# Mutations in a nanobody designed against a DUF982 domain-containing protein

The target was a DUF982 domain-containing protein from Fererhizobium litorale.

Target sequence: MVLKVWDSPVVFVDGKGIETITSTSSALRYLIENWAPDCGPLHLMAREVCMDVLEDLADREDARAAFVAAIEELGGTLMQ

Starting nanobody (both chains numbered sequentially, without an antibody scheme): EVQLVESGGGLVQAGGSLRLSCVASGIDILSALMAWYRQPPGNERDWVATIYKSLTEYADSVKGRFTVSRDNAKNTLYLQMNSLEPEDTATYYCWDYRKDIWGQGTLVTVSS

Structure prediction before any mutation:
Amino acid sequence: MVLKVWDSPVVFVDGKGIETITSTSSALRYLIENWAPDCGPLHLMAREVCMDVLEDLADREDARAAFVAAIEELGGTLMQ
Amino acid sequence: EVQLVESGGGLVQAGGSLRLSCVASGIDILSALMAWYRQPPGNERDWVATIYKSLTEYADSVKGRFTVSRDNAKNTLYLQMNSLEPEDTATYYCWDYRKDIWGQGTLVTVSS
């Protein structure tokens, strides 16, 4: 259980405005809600890493790193 | 301290094969989220492949020709490159997503 909150949030701009994601559970929800059949491979990889983290099979900061890669693949603009 | 050292690059004819190595220290490559990137001359770095545990993903341009693997005993990540094309000419880098660390790169030149 738990949200698996990250040491620092990921803040980025997408088509809807500024998004702030602070945890693995929120990241997974974002990835699922913004999924399309032609999403890139890093989107899929990030979902797998997030699921592992939520099952205590991976480090939460790995999910953060995978999520950042997926946002960059999606064309999102990362902010600090 | 984390270090990544790429090797195995060189000159190869189109249609040939090479295997690149990335020896890691300071991290356990078995559990790491790792990638290969490449930088063609005068261009930006392009994503090539990512490996996480048993999962691998590839850029469309290399799918079916390149294979990522690792040897946990040697803490080494591999990139097997087959059916090489001149467009594959680049400096190849391995990357650790979480540590945000690049290797020094290894040059692959594919001649026609």

All structures, and every judgment of whether a mutation strengthened, weakened or preserved binding, came from computation rather than measurement.

## T56W

All told, the T56W mutant was predicted to bind more weakly than its parent, the starting design. Thr56, in the binder's CDR2, had only grazed target Met45, and with tryptophan there the complex could not be modelled reliably. The bulky indole may have been hard to accommodate at the edge of the interface. Thr56 was retained.

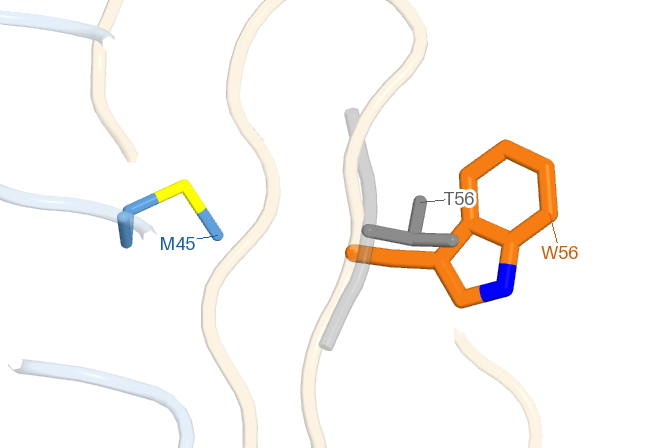
T56W near target Met45, with the old side chain in gray, the new one in orange and target residues in blue. The close-ups each come from a single predicted structure, whose polar contacts are dashed; the description keeps to bonds found in a majority of the models.

## R98K

The binder was altered by R98K, and its predicted grip stayed about the same. In CDR3, Arg98 had lain against target Asp59, Glu61 and Asp62, forming a salt bridge with Asp59. Lysine bridged to both aspartates and still touched Glu61. Either long, positive side chain apparently suited this acidic patch, and the parent kept its arginine.

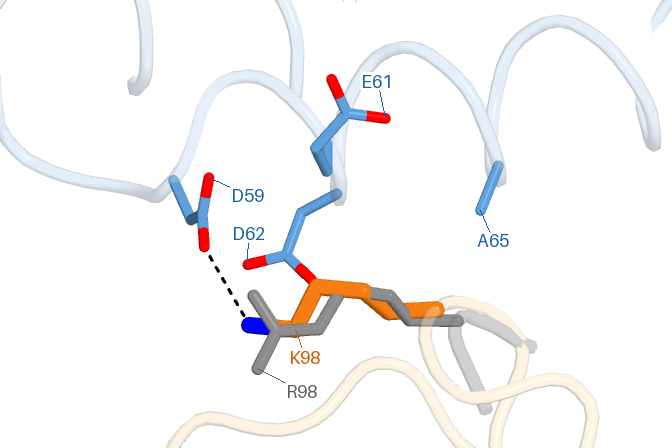
R98K with target Asp59, Glu61, Asp62 and Ala65.

## D100R

After D100R, the binder showed a predicted gain in affinity over the parent. Asp100 in CDR3 had made no lasting contact with the target, whereas arginine formed a salt bridge with target Glu72. Binder Leu33 also picked up a contact with target Ala65. A longer side chain of opposite charge probably helped by reaching a carboxylate that aspartate could only repel. This mutant became the parent.

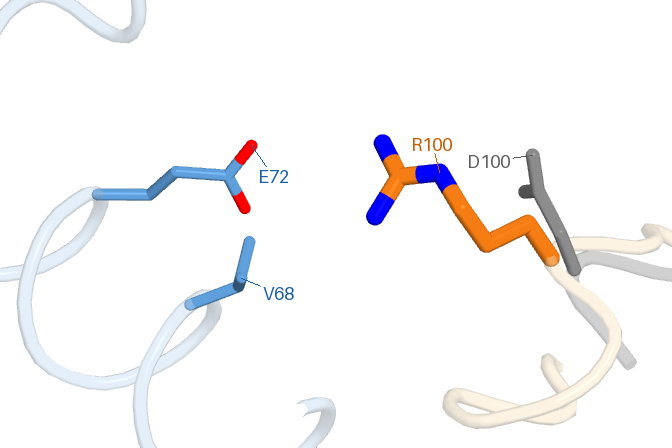
D100R with target Val68 and Glu72.

## E57W

The E57W mutant was predicted to bind far more weakly. Glu57 in CDR2 had rested against target Pro41 and Met45, and its replacement left no dependable model of the complex. The large ring may not have fitted among this parent's neighbouring side chains, although no contacts were available to confirm that. The mutation was set aside.

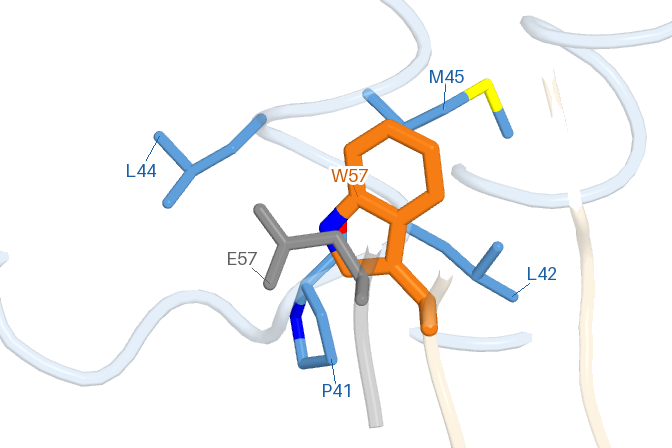
E57W with target Pro41, Leu42, Leu44 and Met45.

## Y97I

Introducing Y97I loosened the binder's modelled grip. Tyr97 in CDR3 had lain against target Ala69, while isoleucine met Met45 instead. Binder Trp47 and Thr50 both lost target Leu42, and binder Leu33 traded Ala65 for Asp62. New contacts from binder Tyr52 to Glu48 and from Arg98 to Asp62 did not compensate. The shorter, branched side chain seemed to shift how the binder sat on the helices, and Tyr97 was kept.

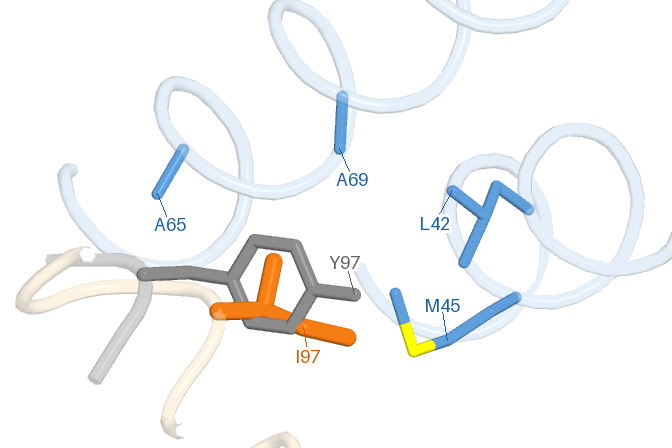
Y97I with target Leu42, Met45, Ala65 and Ala69.

## Y97L

With Y97L, predicted affinity fell below that of the parent. Leucine only brushed target Ala65 and Ala69, where tyrosine had made firm contact with the latter. Binder Thr50 lost target Leu42, and binder Tyr52 lost its contact and hydrogen bond with target Asp52. Hydrophobicity alone apparently could not replace the reach and flat face of the ring. The parent was unchanged.

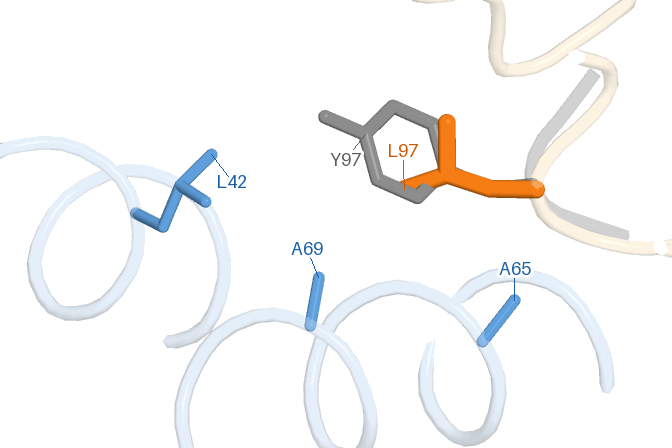
Y97L with target Leu42, Ala65 and Ala69.

## Y97D

The Y97D mutant was expected to bind far more weakly. The tyrosine that had covered target Ala69 was gone, and the binder could no longer be placed with any certainty. Aspartate probably combined the loss of the ring with the cost of bringing a charge onto a nonpolar patch of an acidic target. It was not carried forward.

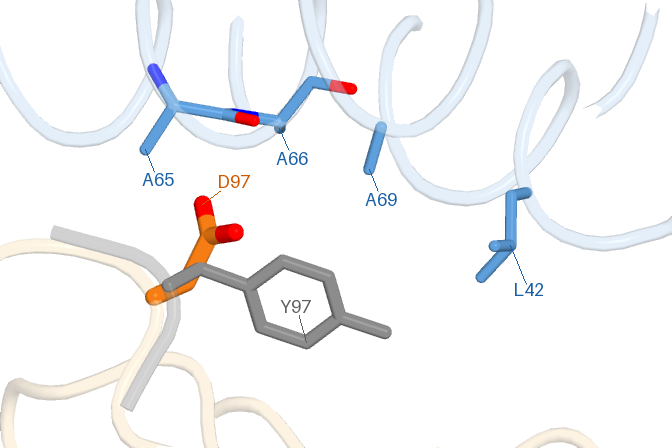
Y97D, laid onto the parent's pose, with target Leu42, Ala65, Ala66 and Ala69.

## T56I

The T56I mutation left the computed grip essentially as it was. The binder's threonine had skimmed target Met45, and isoleucine made no persistent contact at all. Position 56 thus appeared to contribute little, tolerating a similarly branched side chain though not the much larger tryptophan. Threonine remained.

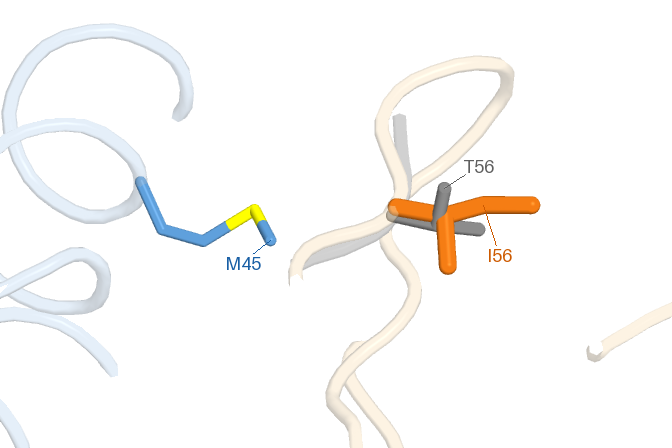
T56I near target Met45.

## L33F

After L33F, the binder gained predicted affinity over the parent. Leu33 in CDR1 had touched target Ala65 and Ala66, and phenylalanine kept both while extending to Met45. Binder Tyr52 left target Met45 and Asp52 to lie against Asp62 and hydrogen-bond with it, and binder Arg98 also gained contact with Asp62. The larger ring probably filled the space between the methionine and the alanines more completely, though the rearrangement around it may have contributed. This mutant became the parent.

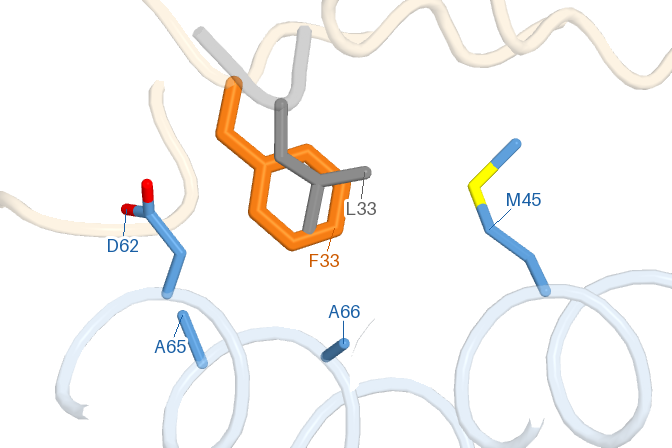
L33F with target Met45, Asp62, Ala65 and Ala66.

## L55R and E57W

Overall, the double mutant carrying L55R and E57W was predicted to bind more strongly. In CDR2, Leu55 had lain against target Met45 and Glu48, whereas arginine formed salt bridges with Glu48 and Asp52. Glu57 had touched target Pro41 and Met45, whereas tryptophan covered Met45 and Val49 and hydrogen-bonded to Glu48. Elsewhere, binder Phe33 gained target Asp62, and binder Tyr52 and Lys53 gained Ala58. Binder Thr50 lost target Leu42, and Lys53 lost its hydrogen bond to the backbone of target Leu57.

E57W alone had been strongly unfavorable in an earlier parent, so its effect evidently depended on its surroundings. Replacing Leu55 may have opened room over the methionine, but Phe33 had also arrived in the meantime, and the gain could not be assigned to either new residue alone. Both were carried forward.

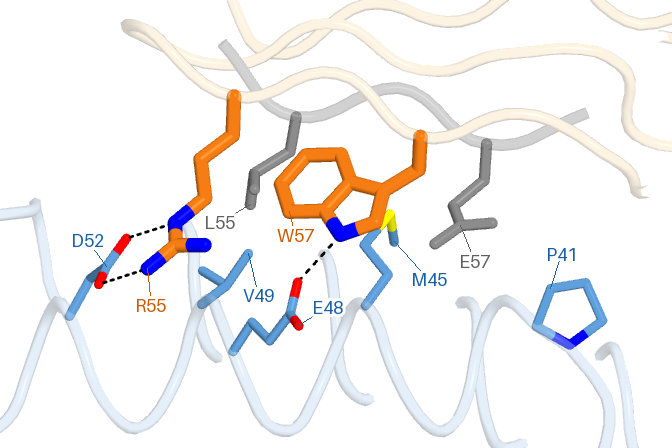
L55R and E57W with target Pro41, Met45, Glu48, Val49 and Asp52.

## R55F

The binder was altered by R55F, which greatly loosened its predicted grip. The salt bridges to target Glu48 and Asp52 gave way to a glancing contact with Asp52. Binder Lys53 regained its hydrogen bond to the backbone of target Leu57, but binder Trp57 lost Val49, Tyr97 lost Met45, and Arg98 lost its bridge to Asp59. An uncharged ring was presumably a poor partner for two carboxylates. Arg55 was retained.

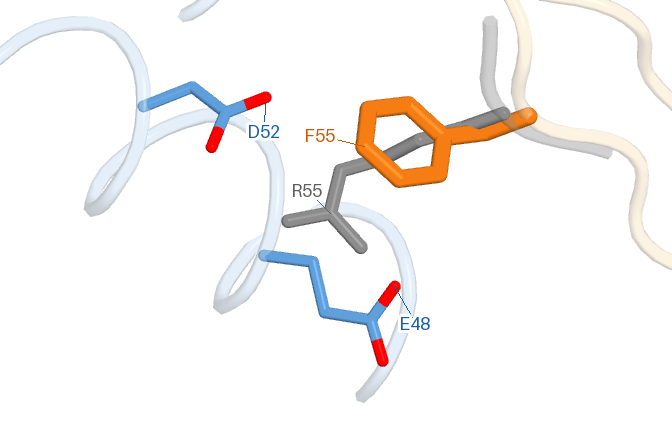
R55F with target Glu48 and Asp52.

## R55N

After R55N, the binder showed a large loss in predicted affinity. Asparagine kept neither salt bridge and held no consistent contact with the target. As with phenylalanine, binder Trp57, Tyr97 and Arg98 lost the same interactions with target Val49, Met45 and Asp59. Polarity was therefore not enough, suggesting that arginine's charge and length steadied the wider interface. The parent stood.

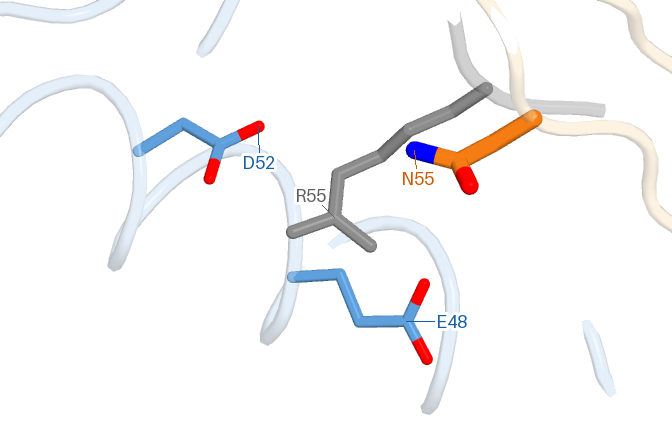
R55N with target Glu48 and Asp52.

## F33S and Y52F

Taken together, F33S and Y52F gave a mutant predicted to bind far more weakly. Binder Phe33 had spanned target Met45, Asp62, Ala65 and Ala66, while serine only grazed Asp62. At position 52 in CDR2, phenylalanine preserved the tyrosine's contacts with target Val49, Ala58 and Asp62 but lacked the hydroxyl that had hydrogen-bonded to Asp62. Binder Lys53 also lost target Ala58. A gap at position 33 and the missing hydrogen bond were both plausible causes, and their shares were not separated. Neither mutation was kept.

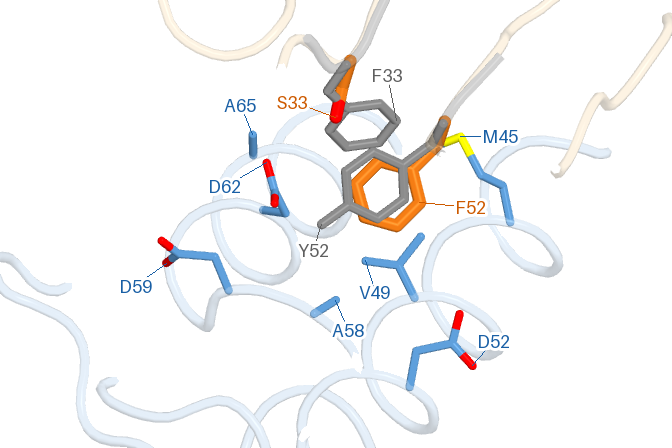
F33S and Y52F with target Met45, Val49, Asp52, Ala58, Asp59, Asp62 and Ala65.

## Y97M

The Y97M mutation slackened the modelled grip. In this parent, binder Tyr97 lay against both target Met45 and Ala69, whereas methionine touched those residues and Ala65 only lightly. A flexible chain probably covered this shallow patch less well than a rigid ring, in keeping with the isoleucine and leucine mutants. Tyrosine was retained.

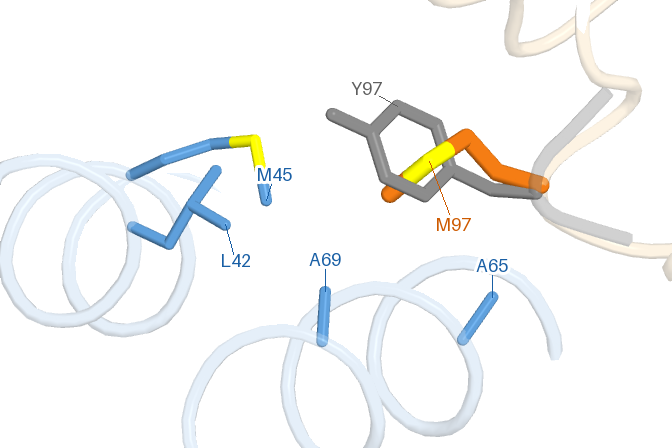
Y97M with target Leu42, Met45, Ala65 and Ala69.

## Y97A

With Y97A, computed affinity again dropped relative to the parent. Alanine reached neither target Met45 nor Ala69 and just brushed Ala65. Binder Tyr52 lost target Ala58, Trp57 lost Val49, and Arg100 lost its salt bridge to Glu72. These scattered losses suggested that the tyrosine also helped to seat other parts of the binder, and it stayed in place.

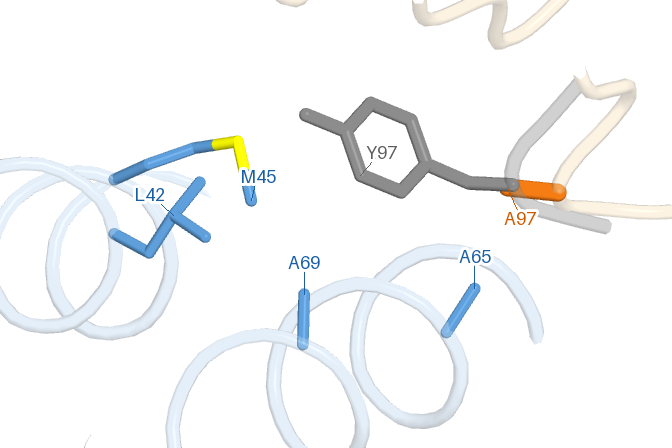
Y97A with target Leu42, Met45, Ala65 and Ala69.

## R100F

The R100F mutant was predicted to bind more weakly. The salt bridge to target Glu72 disappeared, and the ring found no stable contact in its place. Binder Tyr52 and Lys53 lost target Ala58, and binder Trp57 lost its hydrogen bond to Glu48. Since arginine outperformed both aspartate and phenylalanine, positive charge rather than bulk was probably what this position needed. Arg100 was kept.

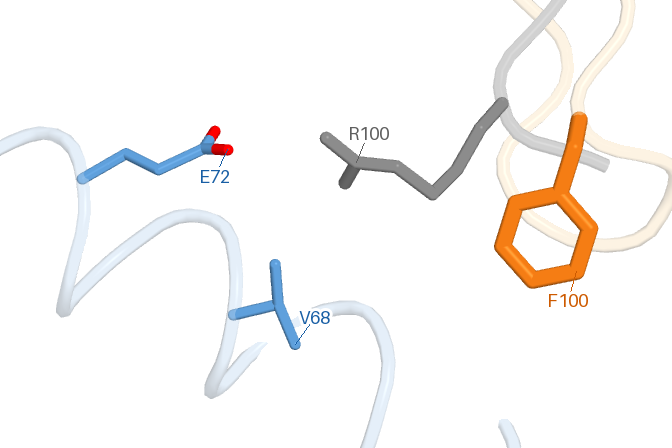
R100F with target Val68 and Glu72.

## Final design

The best design carried L33F, L55R, E57W and D100R. It was predicted to bind far more strongly than the starting nanobody, and its interface was modelled with confidence.

Final sequence: EVQLVESGGGLVQAGGSLRLSCVASGIDILSAFMAWYRQPPGNERDWVATIYKSRTWYADSVKGRFTVSRDNAKNTLYLQMNSLEPEDTATYYCWDYRKRIWGQGTLVTVSS

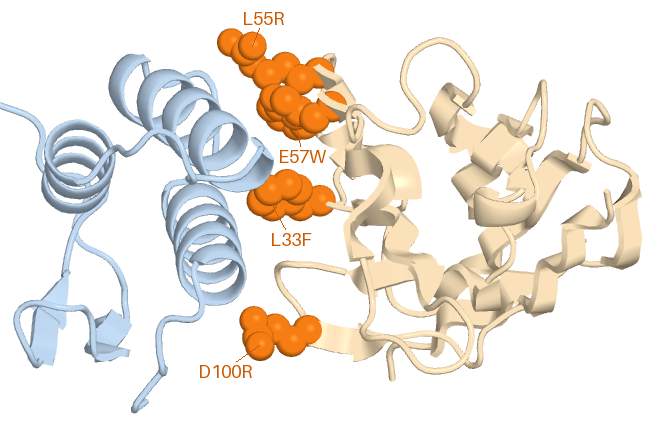
The whole final complex, with the target in pale blue, the binder in pale orange and the side chains that differ from the start as orange spheres.

## What the predictions favored

The predictions favored aromatic side chains over the target's nonpolar helical surface. Binder Phe33, Trp57 and Tyr97 surrounded target Met45 and extended to Val49, Ala65, Ala66 and Ala69. Binder Thr50 also touched Met45, while framework Trp47 covered target Pro41 and Leu42. Binder Tyr52 lay over target Val49 and Ala58 and hydrogen-bonded to Asp62.

Around this centre, long, positively charged side chains were preferred. Binder Arg55 paired with target Glu48 and Asp52, Arg100 with Glu72, and Arg98 with Asp59 and Asp62, where lysine served about as well.

The changes to avoid were an uncharged residue at binder position 55 alongside Trp57, an acidic or aromatic one at 100, and a smaller, nonaromatic one at 97, above all aspartate. Shrinking Phe33 while removing the Tyr52 hydroxyl was also strongly disfavored. Tryptophan called for care: it was disfavored at position 56, and at 57 it was favored only in a binder that also carried Arg55 and Phe33.